The starting design was a 116-residue nanobody seated on a largely helical surface of ribonuclease P/MRP protein subunit POP5 from Apiospora. All structures and binding effects here came from computation rather than measurement.

Target: MVRIKERYLLVNILYPSEIGLKPGVPDVVVINQPTTDKLKPQALLNGIRAEVAHTFGDFGSGALEGGGLQVKYLSTATSTFILRITRAQYRMLWTALTFMDHVPVRDGKPCTFRVVHVSGTIRKVEEAAIRHARDLMFAVKDQAGEKEKATLEAMFGQAKRTRQAAAMPAPLNVDDDSGDEDMVDISDD

Starting nanobody: QVQLVESGGGLVQPRGSLRLSCAASGFIFRDYLMSWYRQAPGKEREMVSTIADPANFINYSDSVKGRFTISRDNAKNTVYLHMNSLKPEDTAVYYCNARKKSDNPWGQGTQVTVSS

Predicted complex (target, then binder):
Amino acid sequence: MVRIKERYLLVNILYPSEIGLKPGVPDVVVINQPTTDKLKPQALLNGIRAEVAHTFGDFGSGALEGGGLQVKYLSTATSTFILRITRAQYRMLWTALTFMDHVPVRDGKPCTFRVVHVSGTIRKVEEAAIRHARDLMFAVKDQAGEKEKATLEAMFGQAKRTRQAAAMPAPLNVDDDSGDEDMVDISDD
Amino acid sequence: QVQLVESGGGLVQPRGSLRLSCAASGFIFRDYLMSWYRQAPGKEREMVSTIADPANFINYSDSVKGRFTISRDNAKNTVYLHMNSLKPEDTAVYYCNARKKSDNPWGQGTQVTVSS
Repeated sequence: MVRIKERYLLVNILYPSEIGLKPGVPDVVVINQPTTDKLKPQALLNGIRAEVAHTFGDFGSGALEGGGLQVKYLSTATSTFILRITRAQYRMLWTALTFMDHVPVRDGKPCTFRVVHVSGTIRKVEEAAIRHARDLMFAVKDQAGEKEKATLEAMFGQAKRTRQAAAMPAPLNVDDDSGDEDMVDISDD
Repeated sequence: QVQLVESGGGLVQPRGSLRLSCAASGFIFRDYLMSWYRQAPGKEREMVSTIADPANFINYSDSVKGRFTISRDNAKNTVYLHMNSLKPEDTAVYYCNARKKSDNPWGQGTQVTVSS
């Protein structure tokens, strides 16, 4: 019997409408700013459930419940979260995230939810999260002032030398077989 | 401003085929969830099929699964419903719908009649 395959979605919370509202702050920092600490896993789930019910009706609500939606990781400091759902329902979930336009809390800011990576295993999503964080640090370094560049280069240069000696992270104890062909590295806007 | 124009309806024999088209204008087509609904005389409007990007989400009601195929052409701002193996109970006015948040335009409908 084939076990039901699950999908993990790496999602960023972005603030493109806030470009220009904070003079002197690089755009990459504004877009990727931290989200509110009021965003707890339950608030995120409630917001997603509300969007699915609005967009897809009772069918969507039932499918989402049967899909076993979970928040596996949420960092408000990096505006990043990971969702777990069945393979059968992940496209519906992705569509709902695309239509959400505010942080799902009271008086939540306008935002965009961008699915950055989809994988059959948590390990591959964690690897994608690490790559995304590194790319963001590079983008911040490129836009940072002289002092910030020196600080980032010192920290990054040392980490880079250390990581050049390290292999890929060890596989987590998760089921990561046969579902890899459905993995998607999302890069379009 | 926003317009949806259905076409392709008509009279068809049982087990026949039709292709419905819905041409959209006045909005960014790719951003909308596109659906076909139908309403038979004396009945409530019911969902037939739905398609959305970028996730490539597609859904069908149980009554049409395996017989109908929805597709979209973003370059032409058009959504299609390919209807095969038509039955008398498929007789209805078919409506095109686009949805994004509170923006929920409808077309005027196209009649499909399957003779018994």

Numbering is sequential along each chain. In CDR1, L33 rested on target F56 and F99. In CDR2, P54 lay against target W94 and T98, A55 against R91 and W94, and F57 against F56, R91 and M92, with the A55 backbone also hydrogen-bonded to R91. In CDR3, R99 hydrogen-bonded to the backbone of target H54, and K101 formed salt bridges with target E51 and D101. Each mutant was built on the incumbent, the best design up to that point.

The predicted consequence of L33Y for complex formation was a loss. Leucine had fitted against target F56 and F99, whereas the tyrosine mutant could not be placed reliably. A larger ring with a polar hydroxyl may have been too much for that greasy spot.

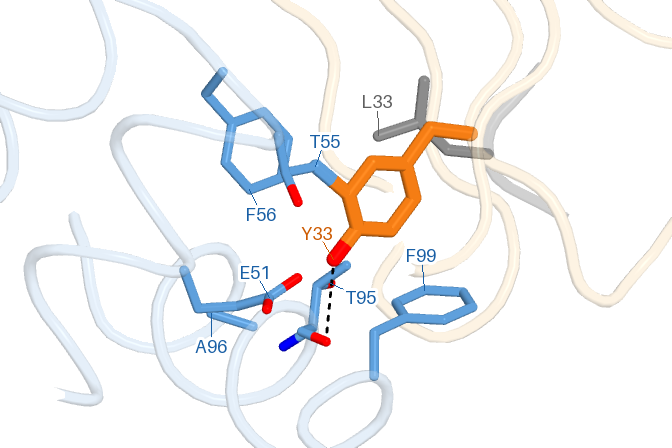
L33Y beside target F56, T95 and F99, with the old side chain gray, the new one orange and target residues blue. The close-ups each come from a single predicted structure, whose polar contacts are dashed; the text goes by what most predictions agree on, which may be fewer bonds.

Mutant D31E/Y32H/L33R/P54V behaved in the model as a poorer binder, and no dependable pose emerged. D31 and Y32 had only grazed target F99, while L33 and P54 had been well packed. A charged arginine among the target's phenylalanines was a plausible culprit, though the changes could not be separated.

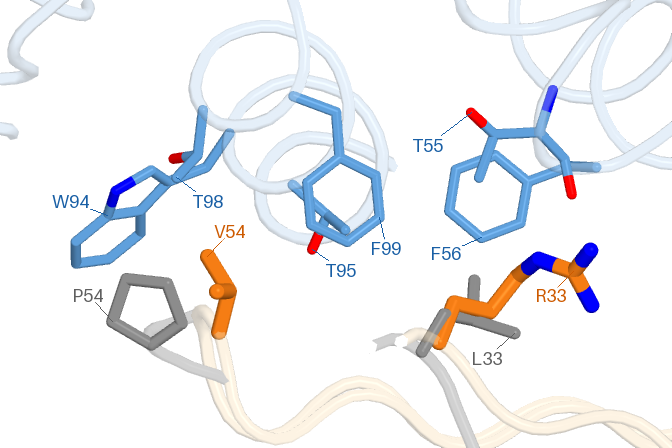
P54V and L33R with target F56, W94, T98 and F99.

P54V strengthened predicted binding and became the incumbent. Valine kept proline's contacts with target W94 and T98 and added T95. The pose shifted, with binder R99 gaining a hydrogen bond to target H54 and binder K101 settling against target D101. Removing the proline ring frees a backbone NH and relaxes the loop, which may have let CDR2 sit better on the helix.

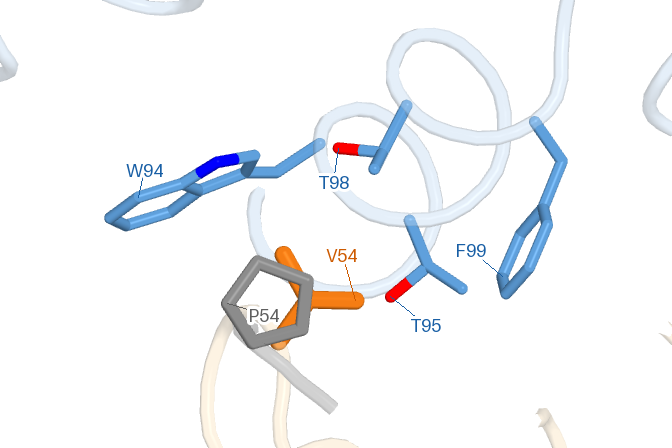
P54V with target W94, T95, T98 and F99.

For I28T/D53T/K100Y/D103R, the computed effect on complex formation was about nil, and the incumbent stayed. Y100 lay against target F99, which lysine had only brushed, while the other changed positions made no lasting contact before or after. The new aromatic pairing brought no net benefit in this combination.

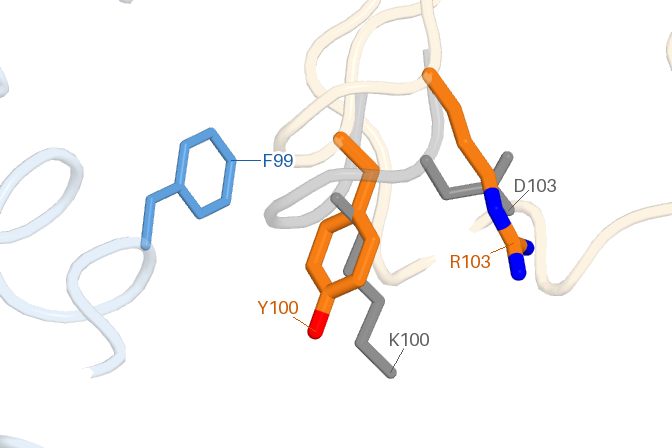
K100Y and D103R with target F99.

Mutant K101L was modelled as a weaker binder. Leucine touched target D101 just as lysine had, but could offer the aspartate no positive charge. That lost attraction was the likely cost.

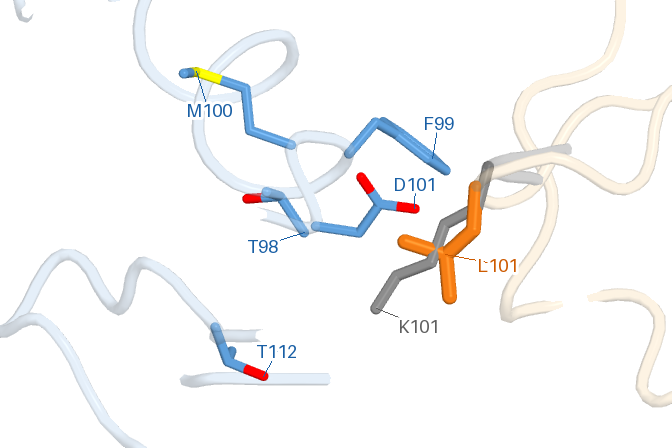
K101L with target F99, M100 and D101.

R99K improved predicted binding and was carried forward. Arginine had leaned on target H54 and hydrogen-bonded to it, while lysine bonded to that residue's backbone. The slimmer cation may have fitted more easily, but the contacts alone did not explain the gain.

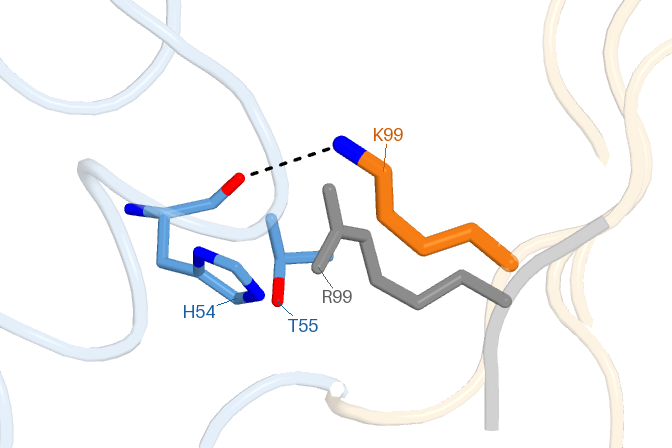
R99K with target H54 and T55.

The modelled result of A55G was a large loss in complex formation. Alanine had nestled against target R91 and W94 with its backbone bonded to R91, and glycine left no trustworthy pose. Losing the methyl group probably both removed packing and loosened the loop that presented the hydrogen bond.

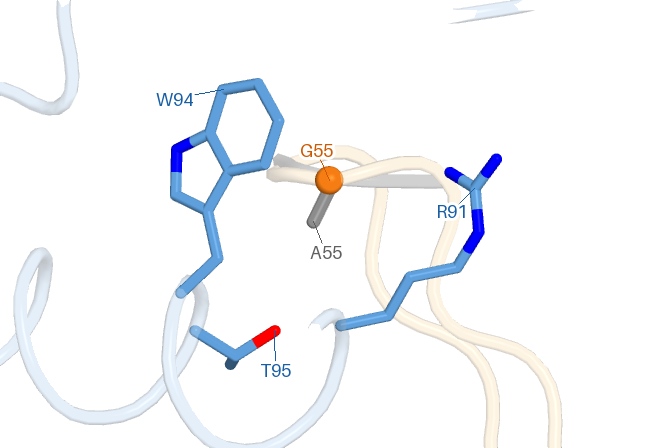
A55G with target R91, W94 and T95.

Mutant K99F came out as a compromised binder in the prediction. Phenylalanine touched target H54, T55 and F99, but gave up lysine's hydrogen bond to the H54 backbone. Broader nonpolar contact apparently did not make up for a charged hydrogen-bond donor.

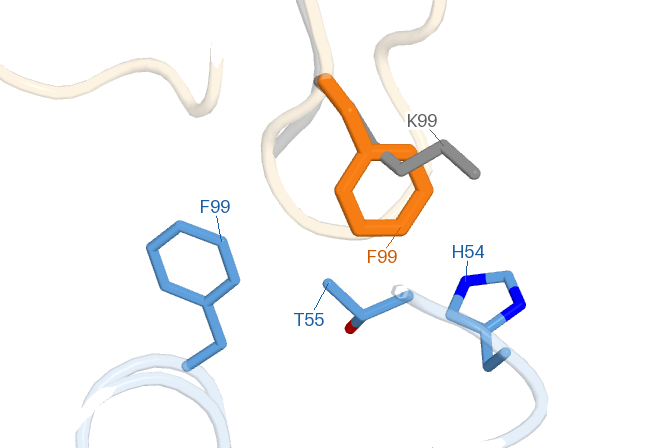
K99F with target H54, T55 and F99.

L33V weakened computed binding. Valine still met target F99 but no longer reached F56. Together with the tyrosine result, this suggested that the site needed a hydrophobic side chain close to leucine in size and shape.

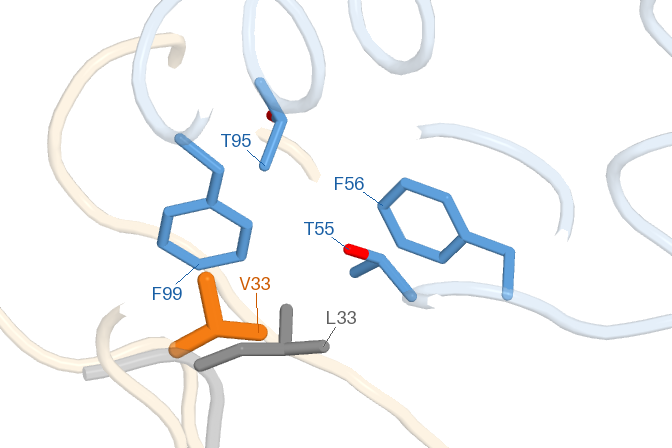
L33V with target T55, F56, T95 and F99.

L33P/D53T/K99R/K101E had a large predicted cost for complex formation, and the mutant found no reliable placement. It removed the leucine spanning target F56 and F99, reversed the lysine substitution beside target H54, and put a negative charge where K101 had faced target D101. Any of these could have hurt, while D53 had only skimmed target D189.

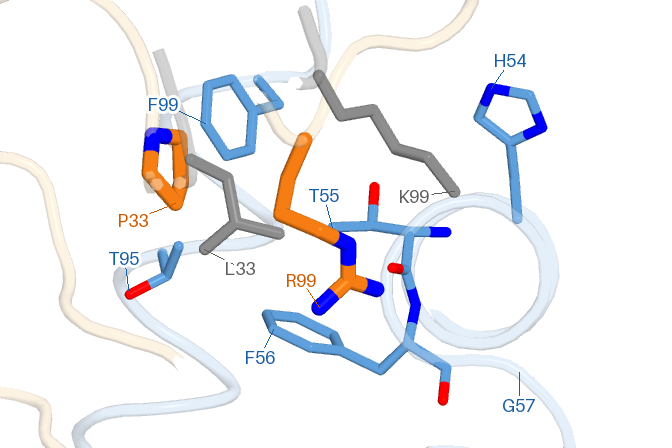
L33P and K99R laid onto the incumbent's pose, with target H54, T55, F56 and F99.

Mutant F57L behaved as an improved binder in the model and became the incumbent. Leucine preserved the contacts with target F56, R91 and M92 and also reached T95, while binder K99 came to rest on target T55. A smaller, branched side chain seemed to suit this hydrophobic patch better than a flat ring.

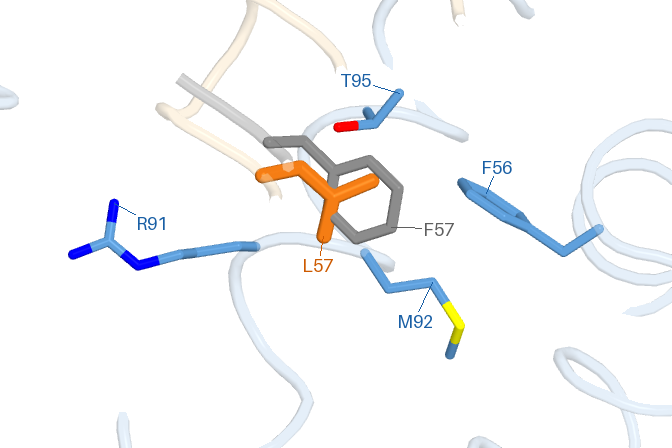
F57L with target F56, R91, M92 and T95.

K101M reduced predicted binding. Methionine retained the contact with target D101 and the backbone hydrogen bond to target H54 that K101 made by this stage, and it added contact with target F99. As with leucine, the likely problem was a neutral side chain beside the aspartate.

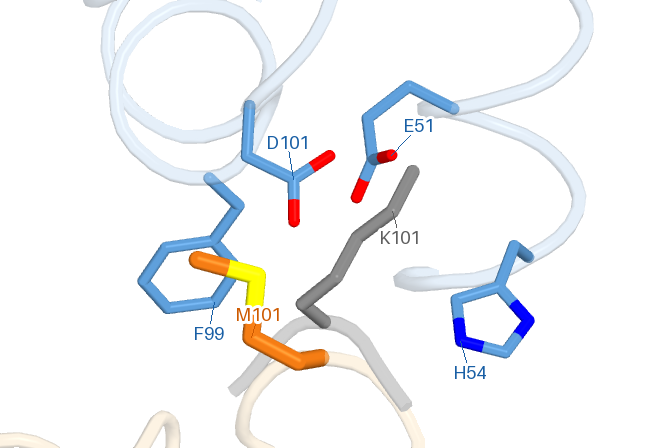
K101M with target E51, H54, F99 and D101.

For D31L/K100Y/S102R/N104D, the computed outcome was a gain in complex formation, and all four changes were kept. Y100 lay against target F99, where lysine had held no steady contact. L31 only grazed that residue, R102 brushed target H54 and D101, and D104 stayed clear. Hydrogen bonds from binder K99 to the target T55 backbone and from the binder K101 backbone to target H54 were lost. Aromatic packing and extra positive charge near the aspartate may have helped, but no single change could be credited, especially as K100Y had also been part of a neutral mutant.

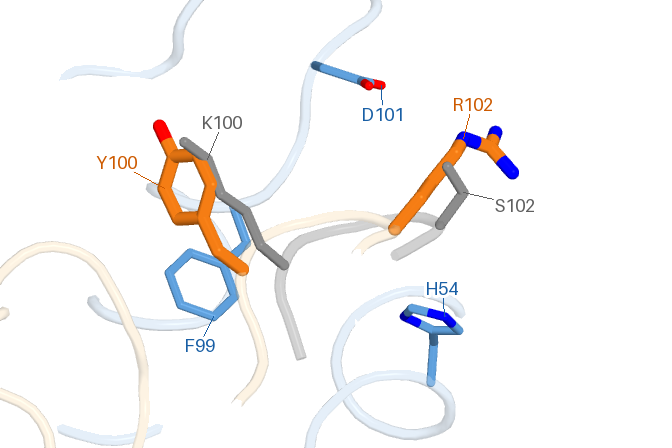
S102R and K100Y with target H54, F99 and D101.

Mutant L33P was predicted to be a far poorer binder, and its position on the target was uncertain. Proline lacks the reach leucine had used to span target F56 and F99, and it may also have distorted the nanobody's backbone. This change alone could have accounted for the earlier loss in the mutant that contained it.

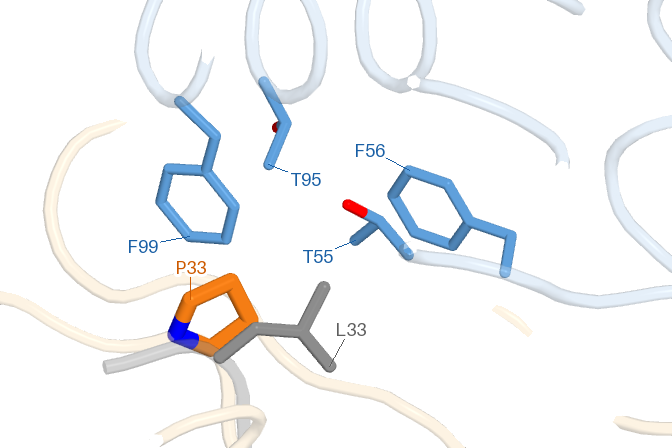
L33P laid onto the incumbent's pose, with target T55, F56, T95 and F99.

V54E/A55Y/N56D/L57Y sharply weakened modelled binding and gave no credible pose. V54 had packed on target T95 and T98, with a backbone hydrogen bond to T95, while A55 and L57 had fitted around target R91 and N56 had only skimmed it. Two acids and two bulky rings probably overwhelmed this close, mostly nonpolar fit, though their separate effects were unknown.

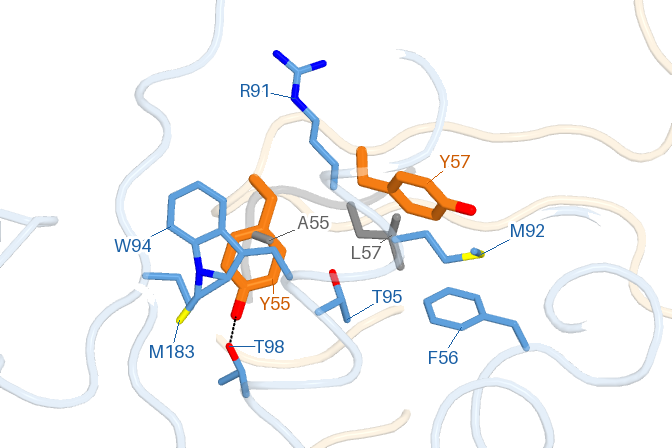
L57Y and A55Y with target F56, R91, M92, W94 and T95.

The predicted effect of A55R/N56P/L57I/Y100E on complex formation was a large loss, with no settled pose. Arginine put bulk and like charge where alanine had met target R91, proline constrained the loop, and isoleucine moved the branch point of the side chain that had lain on target F56 and M92. Glutamate replaced the ring against target F99. Any of these might have contributed.

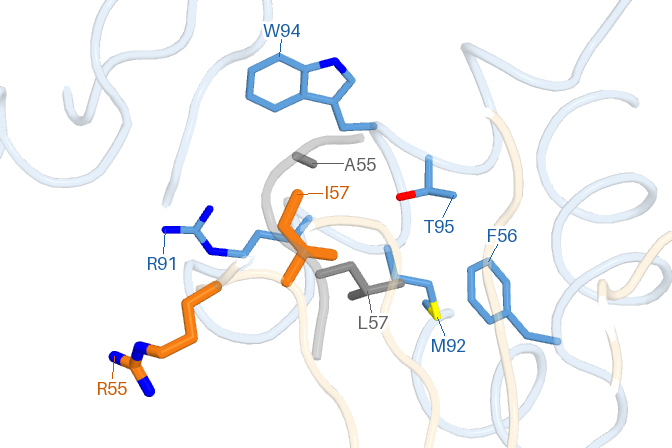
L57I and A55R laid onto the incumbent's pose, with target F56, R91, M92 and W94.

The best design overall carried D31L/P54V/F57L/R99K/K100Y/S102R/N104D. Its predicted binding was far better than that of the start, although the interface was modelled with only moderate confidence. CDR2 lay along the target helix from R91 to T98, and binder L33, Y100 and K101 gathered around target F99. Binder K99 rested on target T55, while framework M47 and CDR2 N59 touched target F59.

Final nanobody: QVQLVESGGGLVQPRGSLRLSCAASGFIFRLYLMSWYRQAPGKEREMVSTIADVANLINYSDSVKGRFTISRDNAKNTVYLHMNSLKPEDTAVYYCNAKYKRDDPWGQGTQVTVSS

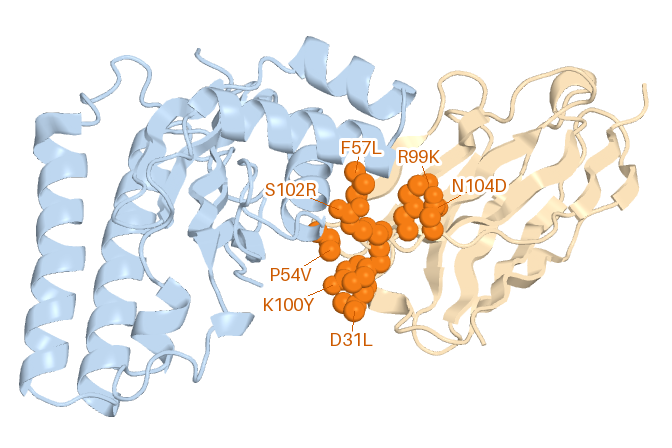
The final complex, with the target pale blue, the binder pale orange and side chains that differ from the start as orange spheres.

Against this target, the predictions favored closely sized aliphatic side chains at the core: leucine at binder position 33 to span target F56 and F99, valine at 54 against target T95 and T98, alanine at 55 against target R91 and W94, and leucine at 57 beside target F56 and M92. In CDR3 they favored lysine at 99 near target H54 and T55, and lysine at 101 near target D101. Tyrosine at 100 suited target F99, though its own contribution was unproven. They disfavored tyrosine, valine or proline at 33, glycine at 55, and trading either lysine for a hydrophobic residue, even when that added contacts. Charged or bulky replacements in the packed part of CDR2 also looked best avoided, but that evidence came only from combined changes.